The target is a sigma-70 family RNA polymerase sigma factor from Armatimonas sp., possibly a single domain of it.

Target sequence: MLFRKPQTTADVLRTRYLGTVLSYVATRVGTDAAEDITAEVFGAAFRALSRCPAPAPHGSEHDPARAWLFGIARHKVADHLRRPKNRETLPLPESLLAPGGPEASMERAETARALRCVLEALPELQKEALLLKYVEQLSLAEIALALGKSETAISQLLYRARQSAREHGKAYFYPEEI

Starting minibinder sequence: RSRRLRRIIRLARELLEIYEEYRRAGRSRAAIEVKAVLRELLLFLLLFGGDGEDDDEAYKLLRRFRAISDR

Structure prediction before any mutation:
């Protein structure tokens, strides 16, 4: 006969979001630091579990527990980046330069580096908001929870972030052209 | 602008294939590295791809990325 094994909130966070948090952190700080920072995120989350919103059913489009966890992740990344040596531009990984000859590898590296330079020109909060909104596809309410701001403030932040990204990316997409 | 946007689309497709290869091979660190670059590329495609066909391609790539990232 099968035993009933209720999932704890800690089990849900770990099983659903470990990979997602690790990838988000690695995007921000590189893979060398990402595992340690991710461990710090989950350690802080487990110490603060009484404040975690009830997780939505598995597969839900939006989950307040995910937004809460990203809020913790953001703080740990910000703490790491506050140290000057940790704000250096991350090198492009060798895994990016996989197939193709030297010319193809150079084109890929040029493209990736140029875009990374555009992102690094943005204020950190703007870059965070853009990644959460467009790549992680969090709702305004979820981003508001993660960043500790009102939905109105997030809407304004995203508007400014989009304008900044377009202005800084203009030189790459429209060189001398006009 | 279309030429550079299409270049980014091709790179993102390439990195999706490379990511899947690294995942299948158990190369976890390499997969994470490629996925981080993919996130940056996808962001740009979504911000700058609002001109029809290129925007459709960016959205398809995001769907593939999210489907693979969940597993």
């Amino acid at each position: 006969m099968l035993f009933r094994k209720p999932q704890t909130t800690a089990d849900v966070l770990r099983t659903r979001y470990l990979g997602t948090v690790l990838s988000y952190v690695a995007t921000r700080v590189g893979t060398d630091a990402a595992e340690d920072i991710t461990a710090e995120v989950f350690g802080a989350a487990f110490r603060a579990l009484s404040r975690c919103p009830a997780p939505a059913p598995h597969g839900s489009e939006h989950d307040p527990a995910r937004a809460w966890l990203f809020g913790i992740a953001r703080h740990k990344v910000a703490d790491h980046l506050r140290r000057p040596k940790n704000r250096e531009t991350l090198p492009l990984p060798e895994s990016l330069l996989a197939p193709g000859g030297p010319e193809a590898s150079m084109e890929r590296a040029e493209t990736a580096r140029a875009l990374r330079c555009v992102l690094e020109a943005l204020p950190e909060l703007q870059k965070e908001a853009l990644l959460l909104k467009y790549v992680e596809q969090l709702s305004l309410a979820e981003i508001a929870l993660a960043l500790g701001k009102s939905e109105t403030a997030i809407s304004q932040l995203l508007y400014r972030a989009r304008q900044s990204a377009r202005e800084h990316g203009k030189a790459y997409f429209y060189p001398e052209e006009i | 602008r279309s030429r550079r946007l299409r270049r980014i689309i091709r790179l993102a497709r390439e990195l999706l294939e490379i990511y899947e290869e690294y995942r299948r091979a158990g190369r976890s660190r390499a997969a994470i590295e490629v996925k981080a670059v993919l996130r940056e590329l996808l962001l740009f495609l979504l911000l700058f791809g609002g001109d029809g066909e290129d925007d459709d391609e960016a959205y398809k790539l995001l769907r593939r990325f999210r489907a693979i990232s969940d597993r």

All structures and changes in binding described here are computational predictions, not experimental observations.

The first mutant, Arg1Phe/Leu43Val/Phe44Tyr/Leu46Phe, decreases predicted affinity, so the starting design remains the parent sequence. At the binder's N-terminus, Phe1 still touches the target's Tyr174 but loses the hydrogen bonds to it and to the Phe173 backbone. In helix 2, the shorter Val43 keeps the target's Leu130 and Leu131 but no longer reaches Tyr134, which Phe46 contacts just as leucine did. Tyr44 adds hydrogen bonds to the target backbone at Leu115 and Leu119, apparently too little to offset the losses.

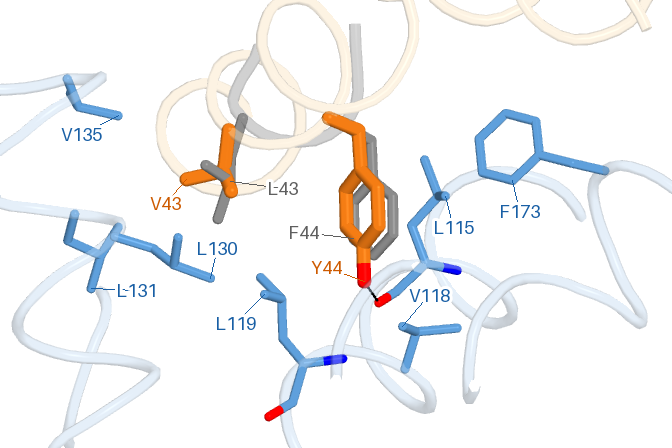
Phe44Tyr and Leu43Val, with old side chains in gray, new ones in orange, and target residues including Leu115, Leu119, Leu130 and Leu131 in blue. Throughout, dashed lines are the polar contacts of just the one model drawn; the text follows the consensus of the predictions, so the two can differ.

With Val34Gly/Arg71Pro, predicted affinity drops sharply and no reliable bound structure emerges. The binder's Val34 rests against the target's Ser95, whereas its terminal Arg71 hardly meets the target. Glycine removes that packing and tends to destabilize helices, making it the likelier cause, though the two mutations are not separated.

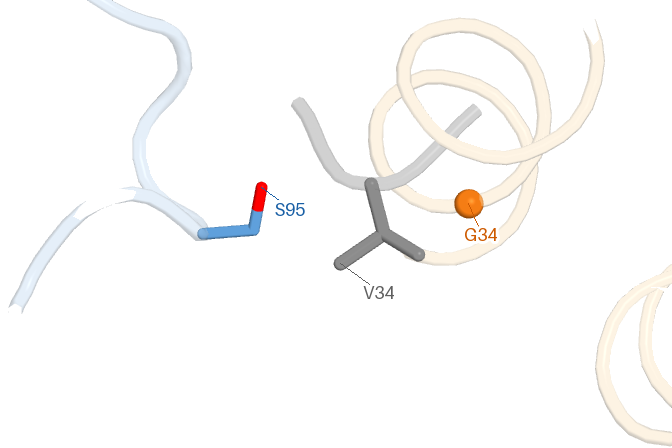
Val34Gly beside the target's Ser95.

Leu47Gln alone has a strongly negative predicted effect, leaving the binder's placement uncertain. In the parent sequence, this helix 2 leucine lies against the target's Leu130, Tyr134 and Arg162. Glutamine is similar in size but polar, so the site probably needs a hydrophobic side chain.

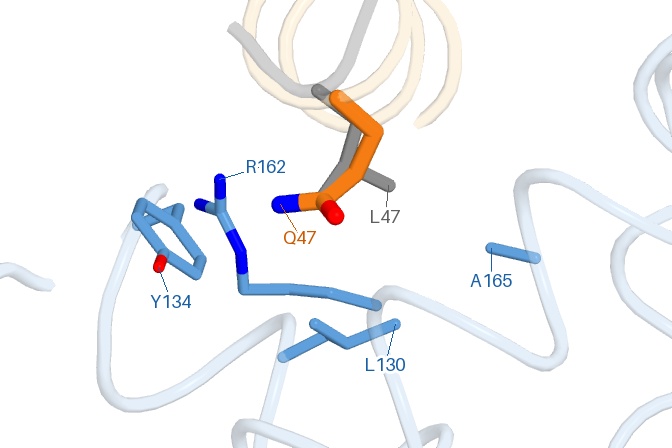
Leu47Gln among the target's Leu130, Tyr134, Arg162 and Ala165.

Predicted affinity also falls steeply for Arg4Met/Tyr22Ser/Arg29Asp/Arg66Gln, which yields no dependable model of the complex. The original arginines all form hydrogen bonds with the target: Arg4 with the Tyr172 backbone, Arg29 with Thr31, and Arg66 with Gln137 and the Glu136 backbone. Serine gives up the ring that touches the target's Ser95, and Asp29 replaces a salt bridge to the target's Asp32 with likely repulsion. Any of these could outweigh the benefit of removing a positive charge near the target's own Arg66.

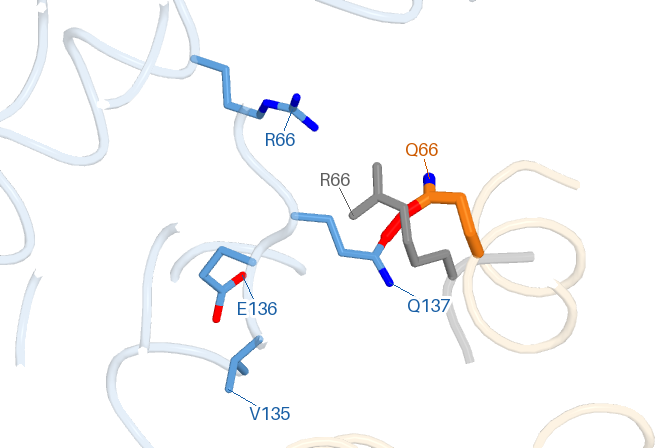
The binder's Arg66Gln near the target's Arg66, Glu136 and Gln137.

Glu33Gln/Ala36Phe/Glu40Asp/Phe44Leu brings a large decrease in predicted affinity, again without a trustworthy binding position. All four sites lie in helix 2. The binder's Ala36 sits close against the target's Ala26 and Thr27, where phenylalanine may not fit. Shortening Glu40 could weaken its salt bridge to the target's Arg116. Gln33 removes a charge beside the target's Thr31 and Ser95, and Leu44 offers less surface to its Leu115, Val118 and Leu119. The individual effects cannot be untangled.

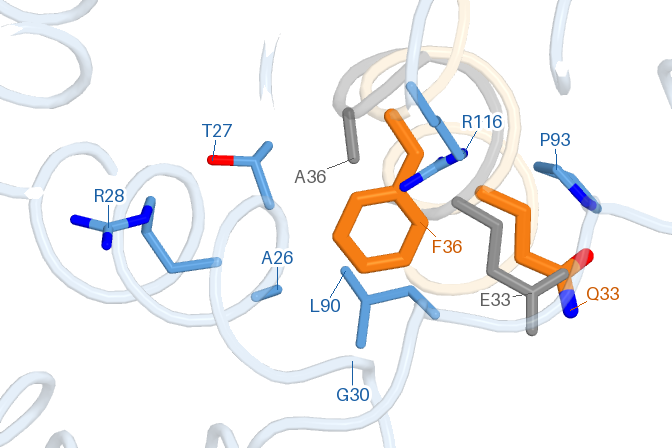
Ala36Phe and Glu33Gln with nearby target residues, including Ala26, Thr27 and Pro93.

For Arg1Ile/Ile32Leu, the predicted effect is positive, and this mutant becomes the parent sequence. Ile1 trades hydrogen bonds for nonpolar contact with the target's Phe173 and Tyr174, so those bonds appear dispensable. In helix 2, Leu32 keeps the contact with the target's Leu22 and also reaches Ala26 and Thr31. Leucine's different branching may fit this surface better and generally suits helices, but either mutation could be responsible.

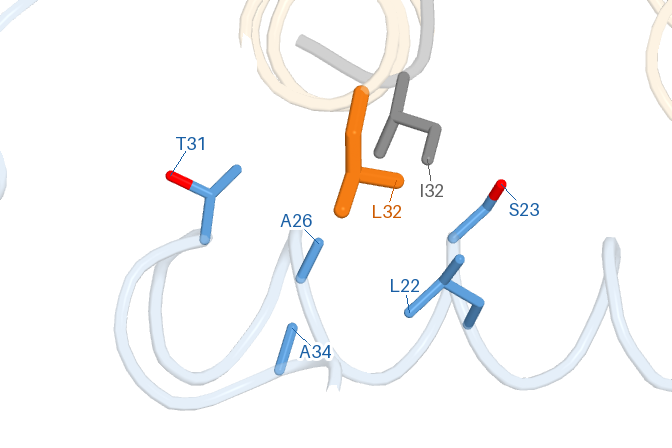
Ile32Leu next to the target's Leu22, Ala26 and Thr31.

Predicted affinity increases with Lys35Arg/Arg39Ala/Phe44Leu/Ser69Arg, and all four mutations are carried forward. Arg35 preserves lysine's hydrogen bond to the target's Ser23. Ala39 still touches the target's Val135 but gives up arginine's other contacts, including a salt bridge to Glu136. From helix 3, Arg69 now pairs with that glutamate, which plausibly compensates. Leu44 stays against the target's Leu115 and Leu119 while losing Val118, and the binder's Leu41 gains contact with Leu115. Position 44 evidently does not require an aromatic ring.

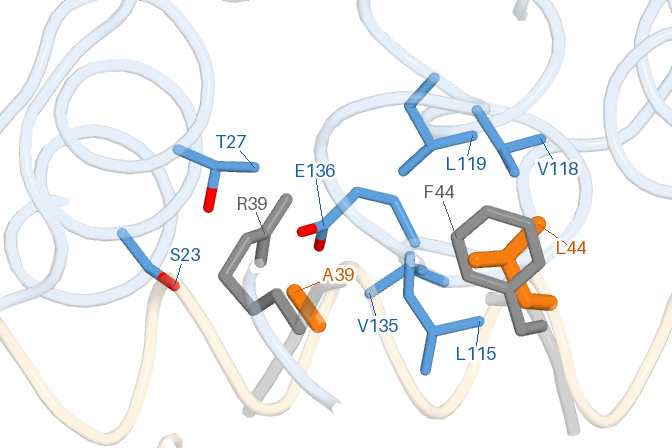
Arg39Ala and Phe44Leu with target residues including Leu115, Leu119, Val135 and Glu136.

Glu14Asp/Glu33Asp has a negative predicted effect and is set aside. Both charges remain, on shorter side chains. In helix 1, Asp14 loses the salt bridge to the target's Arg108, probably for lack of reach. Asp33 hydrogen-bonds to the target's Thr31 and Ser95, but the binder's Tyr22 and Val34 lose contact with that serine, so both sites may contribute.

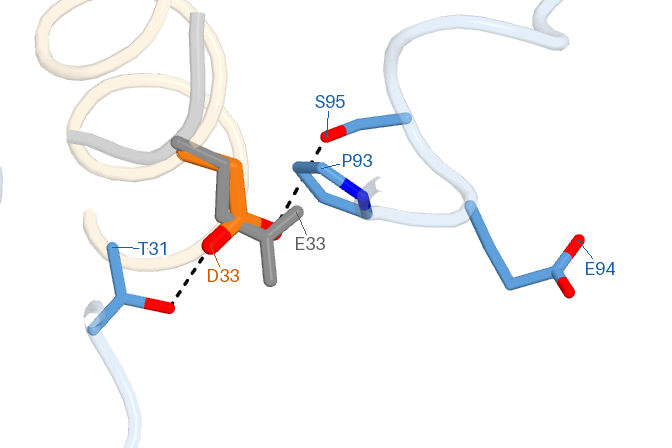
Glu33Asp near the target's Thr31, Pro93 and Ser95.

The mutant Ile1Tyr/Arg7Lys/Ile8Val/Phe48Leu lowers predicted affinity substantially. Lys7 maintains the salt bridge to the target's Glu107, but Tyr1 finds no stable partner and the smaller Val8 loses the target's Tyr172. At the end of helix 2, Leu48 loses the target's Ala165, although its backbone gains a hydrogen bond to Tyr174. Together, these changes suggest looser packing around the target's C-terminal aromatic residues.

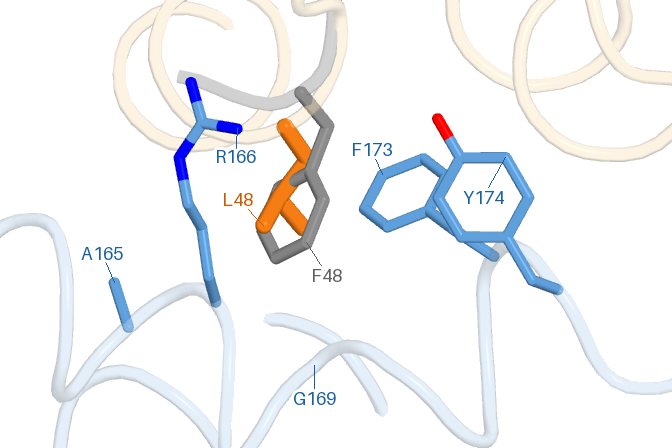
Phe48Leu with the target's Ala165, Arg166, Gly169, Phe173 and Tyr174.

Arg29Pro/Phe48Glu produces a large predicted loss of affinity. Proline abolishes the salt bridge from the start of helix 2 to the target's Asp32. Glu48 hydrogen-bonds to the target's Tyr174 and still touches Phe173, but leaves the surface formed by Ala165, Arg166 and Gly169. A carboxylate is probably a poor substitute for a ring on that largely nonpolar patch, though the lost salt bridge could matter too.

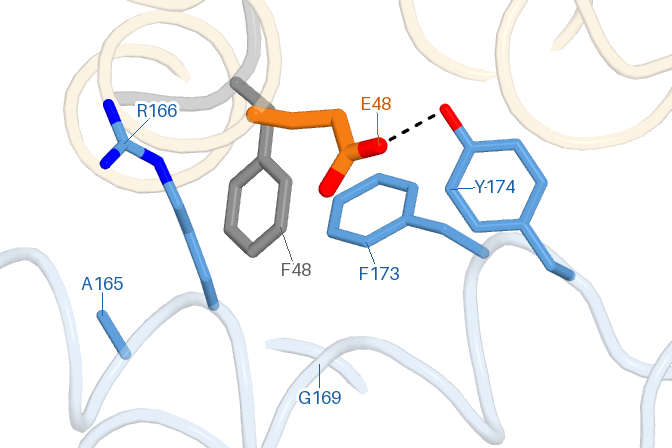
Phe48Glu with the target's Ala165, Arg166, Gly169, Phe173 and Tyr174.

The predicted effect of Leu11Val/Glu14Ile/Phe48Leu/Arg66Val is strongly negative. Val11 retains contact with the target's Arg108 and Thr111, but Ile14 cannot form the salt bridge to Arg108, and Val66 loses the hydrogen bond to the target's Gln137. Leu48 reaches neither Ala165 nor Arg166 of the target. Every replacement of Phe48 so far accompanies a large decrease, which suggests that the ring matters, although it is never changed alone.

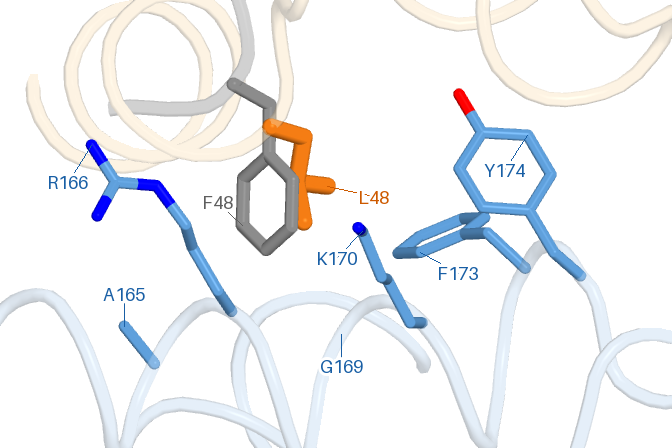
Phe48Leu near target residues including Ala165, Arg166, Gly169 and Phe173.

Ala36Val raises predicted affinity and joins the parent sequence. Where alanine touches only the target's Ala26, valine also reaches Thr27. Further along helix 2, Leu44 regains the target's Val118 and Leu43 exchanges Tyr134 for Val135. As the only mutation, valine earns the credit, probably by filling a small gap. The earlier Phe36 mutant hints at a size limit, but it carries other mutations as well.

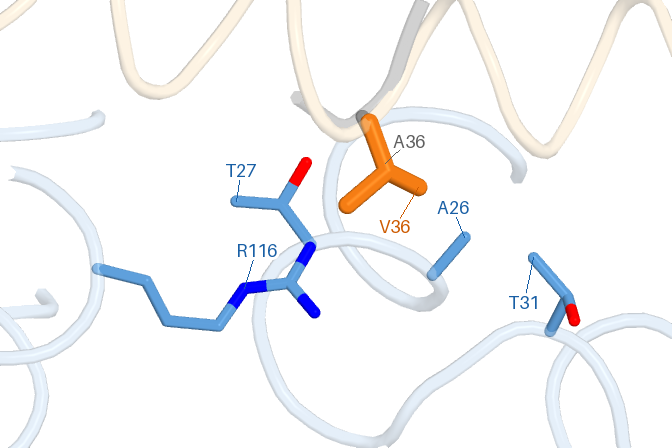
Ala36Val beside the target's Ala26, Thr27 and Thr31.

Predicted affinity decreases with Glu14Ile/Ala30Phe, which is not kept. Phe30, like the alanine it replaces, only grazes the target's Ser95, while Ile14 forfeits the salt bridge to the target's Arg108. The mutant with Asp14 loses the same interaction, supporting the inference that this position needs both glutamate's charge and its length.

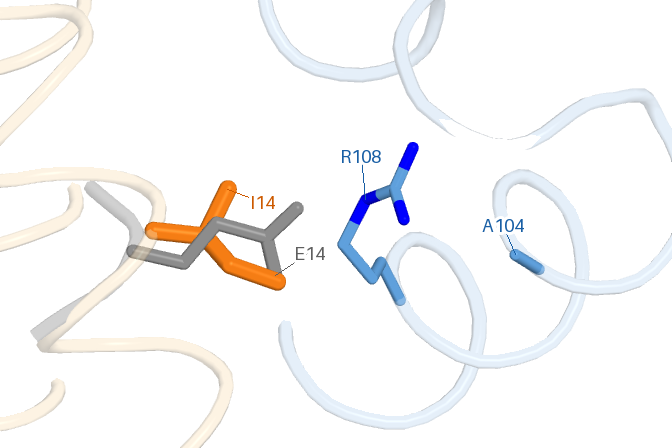
Glu14Ile near the target's Ala104 and Arg108.

Arg10Val/Glu17Asp leaves predicted affinity essentially unchanged, and the parent sequence stays. Neither helix 1 position makes lasting contact with the target before or after mutation, which likely explains the tolerance.

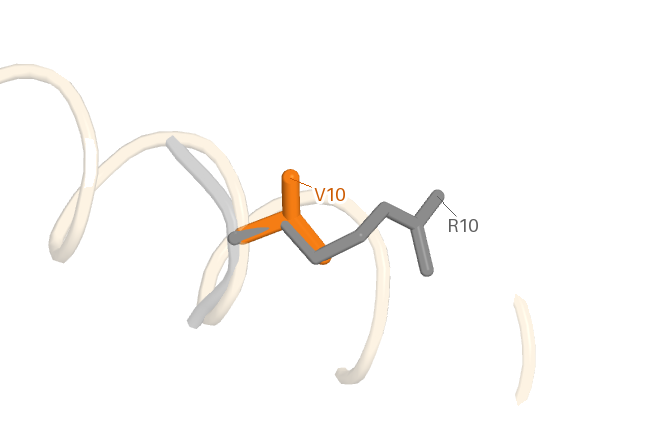
Arg10Val, with no target residue close enough to be drawn.

The predicted effect of Arg13Glu is neutral, and it is not adopted. This helix 1 site also lacks a steady partner on the target, so even reversing its charge seems to matter little.

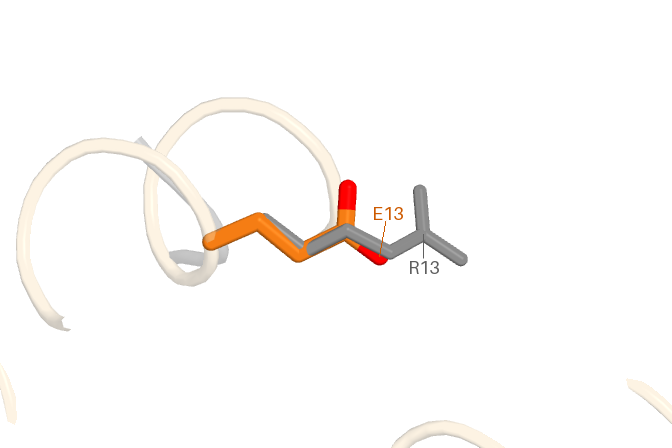
Arg13Glu, with no target residue near enough to appear.

Leu62Trp causes a marked fall in predicted affinity and is discarded. In helix 3, tryptophan keeps leucine's contacts with the target's Val135 and Gln137 and adds Tyr134. However, the binder's Leu43 shifts toward Tyr134 and loses the target's Leu131 and Val135, while Ile1 loses the target's Phe173. The bulky ring may disturb the surrounding fit, though these shifts do not fully explain so large a decrease.

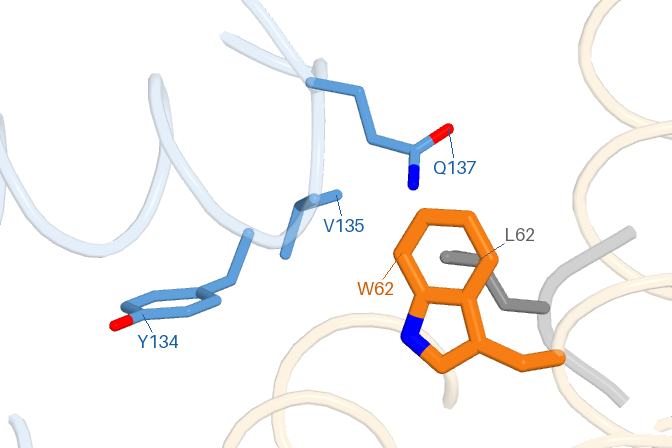
Leu62Trp with the target's Tyr134, Val135 and Gln137.

The best design overall carries Arg1Ile/Ile32Leu/Lys35Arg/Ala36Val/Arg39Ala/Phe44Leu/Ser69Arg. Its interface is modelled with confidence, and its predicted affinity is far higher than that of the starting design.

Final sequence: ISRRLRRIIRLARELLEIYEEYRRAGRSRAALEVRVVLAELLLLLLLFGGDGEDDDEAYKLLRRFRAIRDR

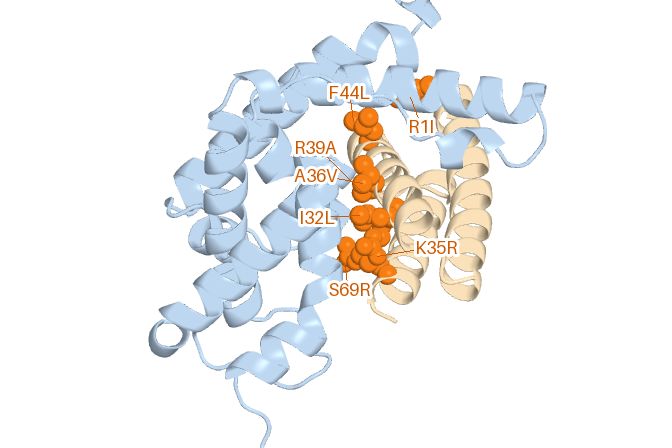
The final complex, with the target in pale blue, the binder in pale orange and side chains that differ from the start as orange spheres.

Against this target, the predictions favor a well-fitted hydrophobic face on helix 2. The binder's Leu43, Leu44 and Leu47 cover the target surface around Leu115, Leu119, Leu130 and Tyr134, while Leu32 and Val36 supply moderate bulk near the target's Ala26. The binder's Phe48, Ile8 and Ile1 gather around the target's Phe173. The clearest evidence comes from single mutations, which favor valine over alanine at 36, leucine over glutamine at 47 and leucine over tryptophan at 62.

Mutants with several changes suggest keeping the ring at 48 and long, complementary charged side chains nearby: binder Glu14 for target Arg108, Arg29 for Asp32, Glu40 for Arg116 and Arg69 for Glu136. The changes to avoid, on these predictions, are polar groups on the hydrophobic face, oversized rings at snug sites, shortened or removed salt-bridge partners, and probably glycine within helix 2. Binder positions 10, 13 and 17 tolerate the substitutions tried but offer no predicted gain.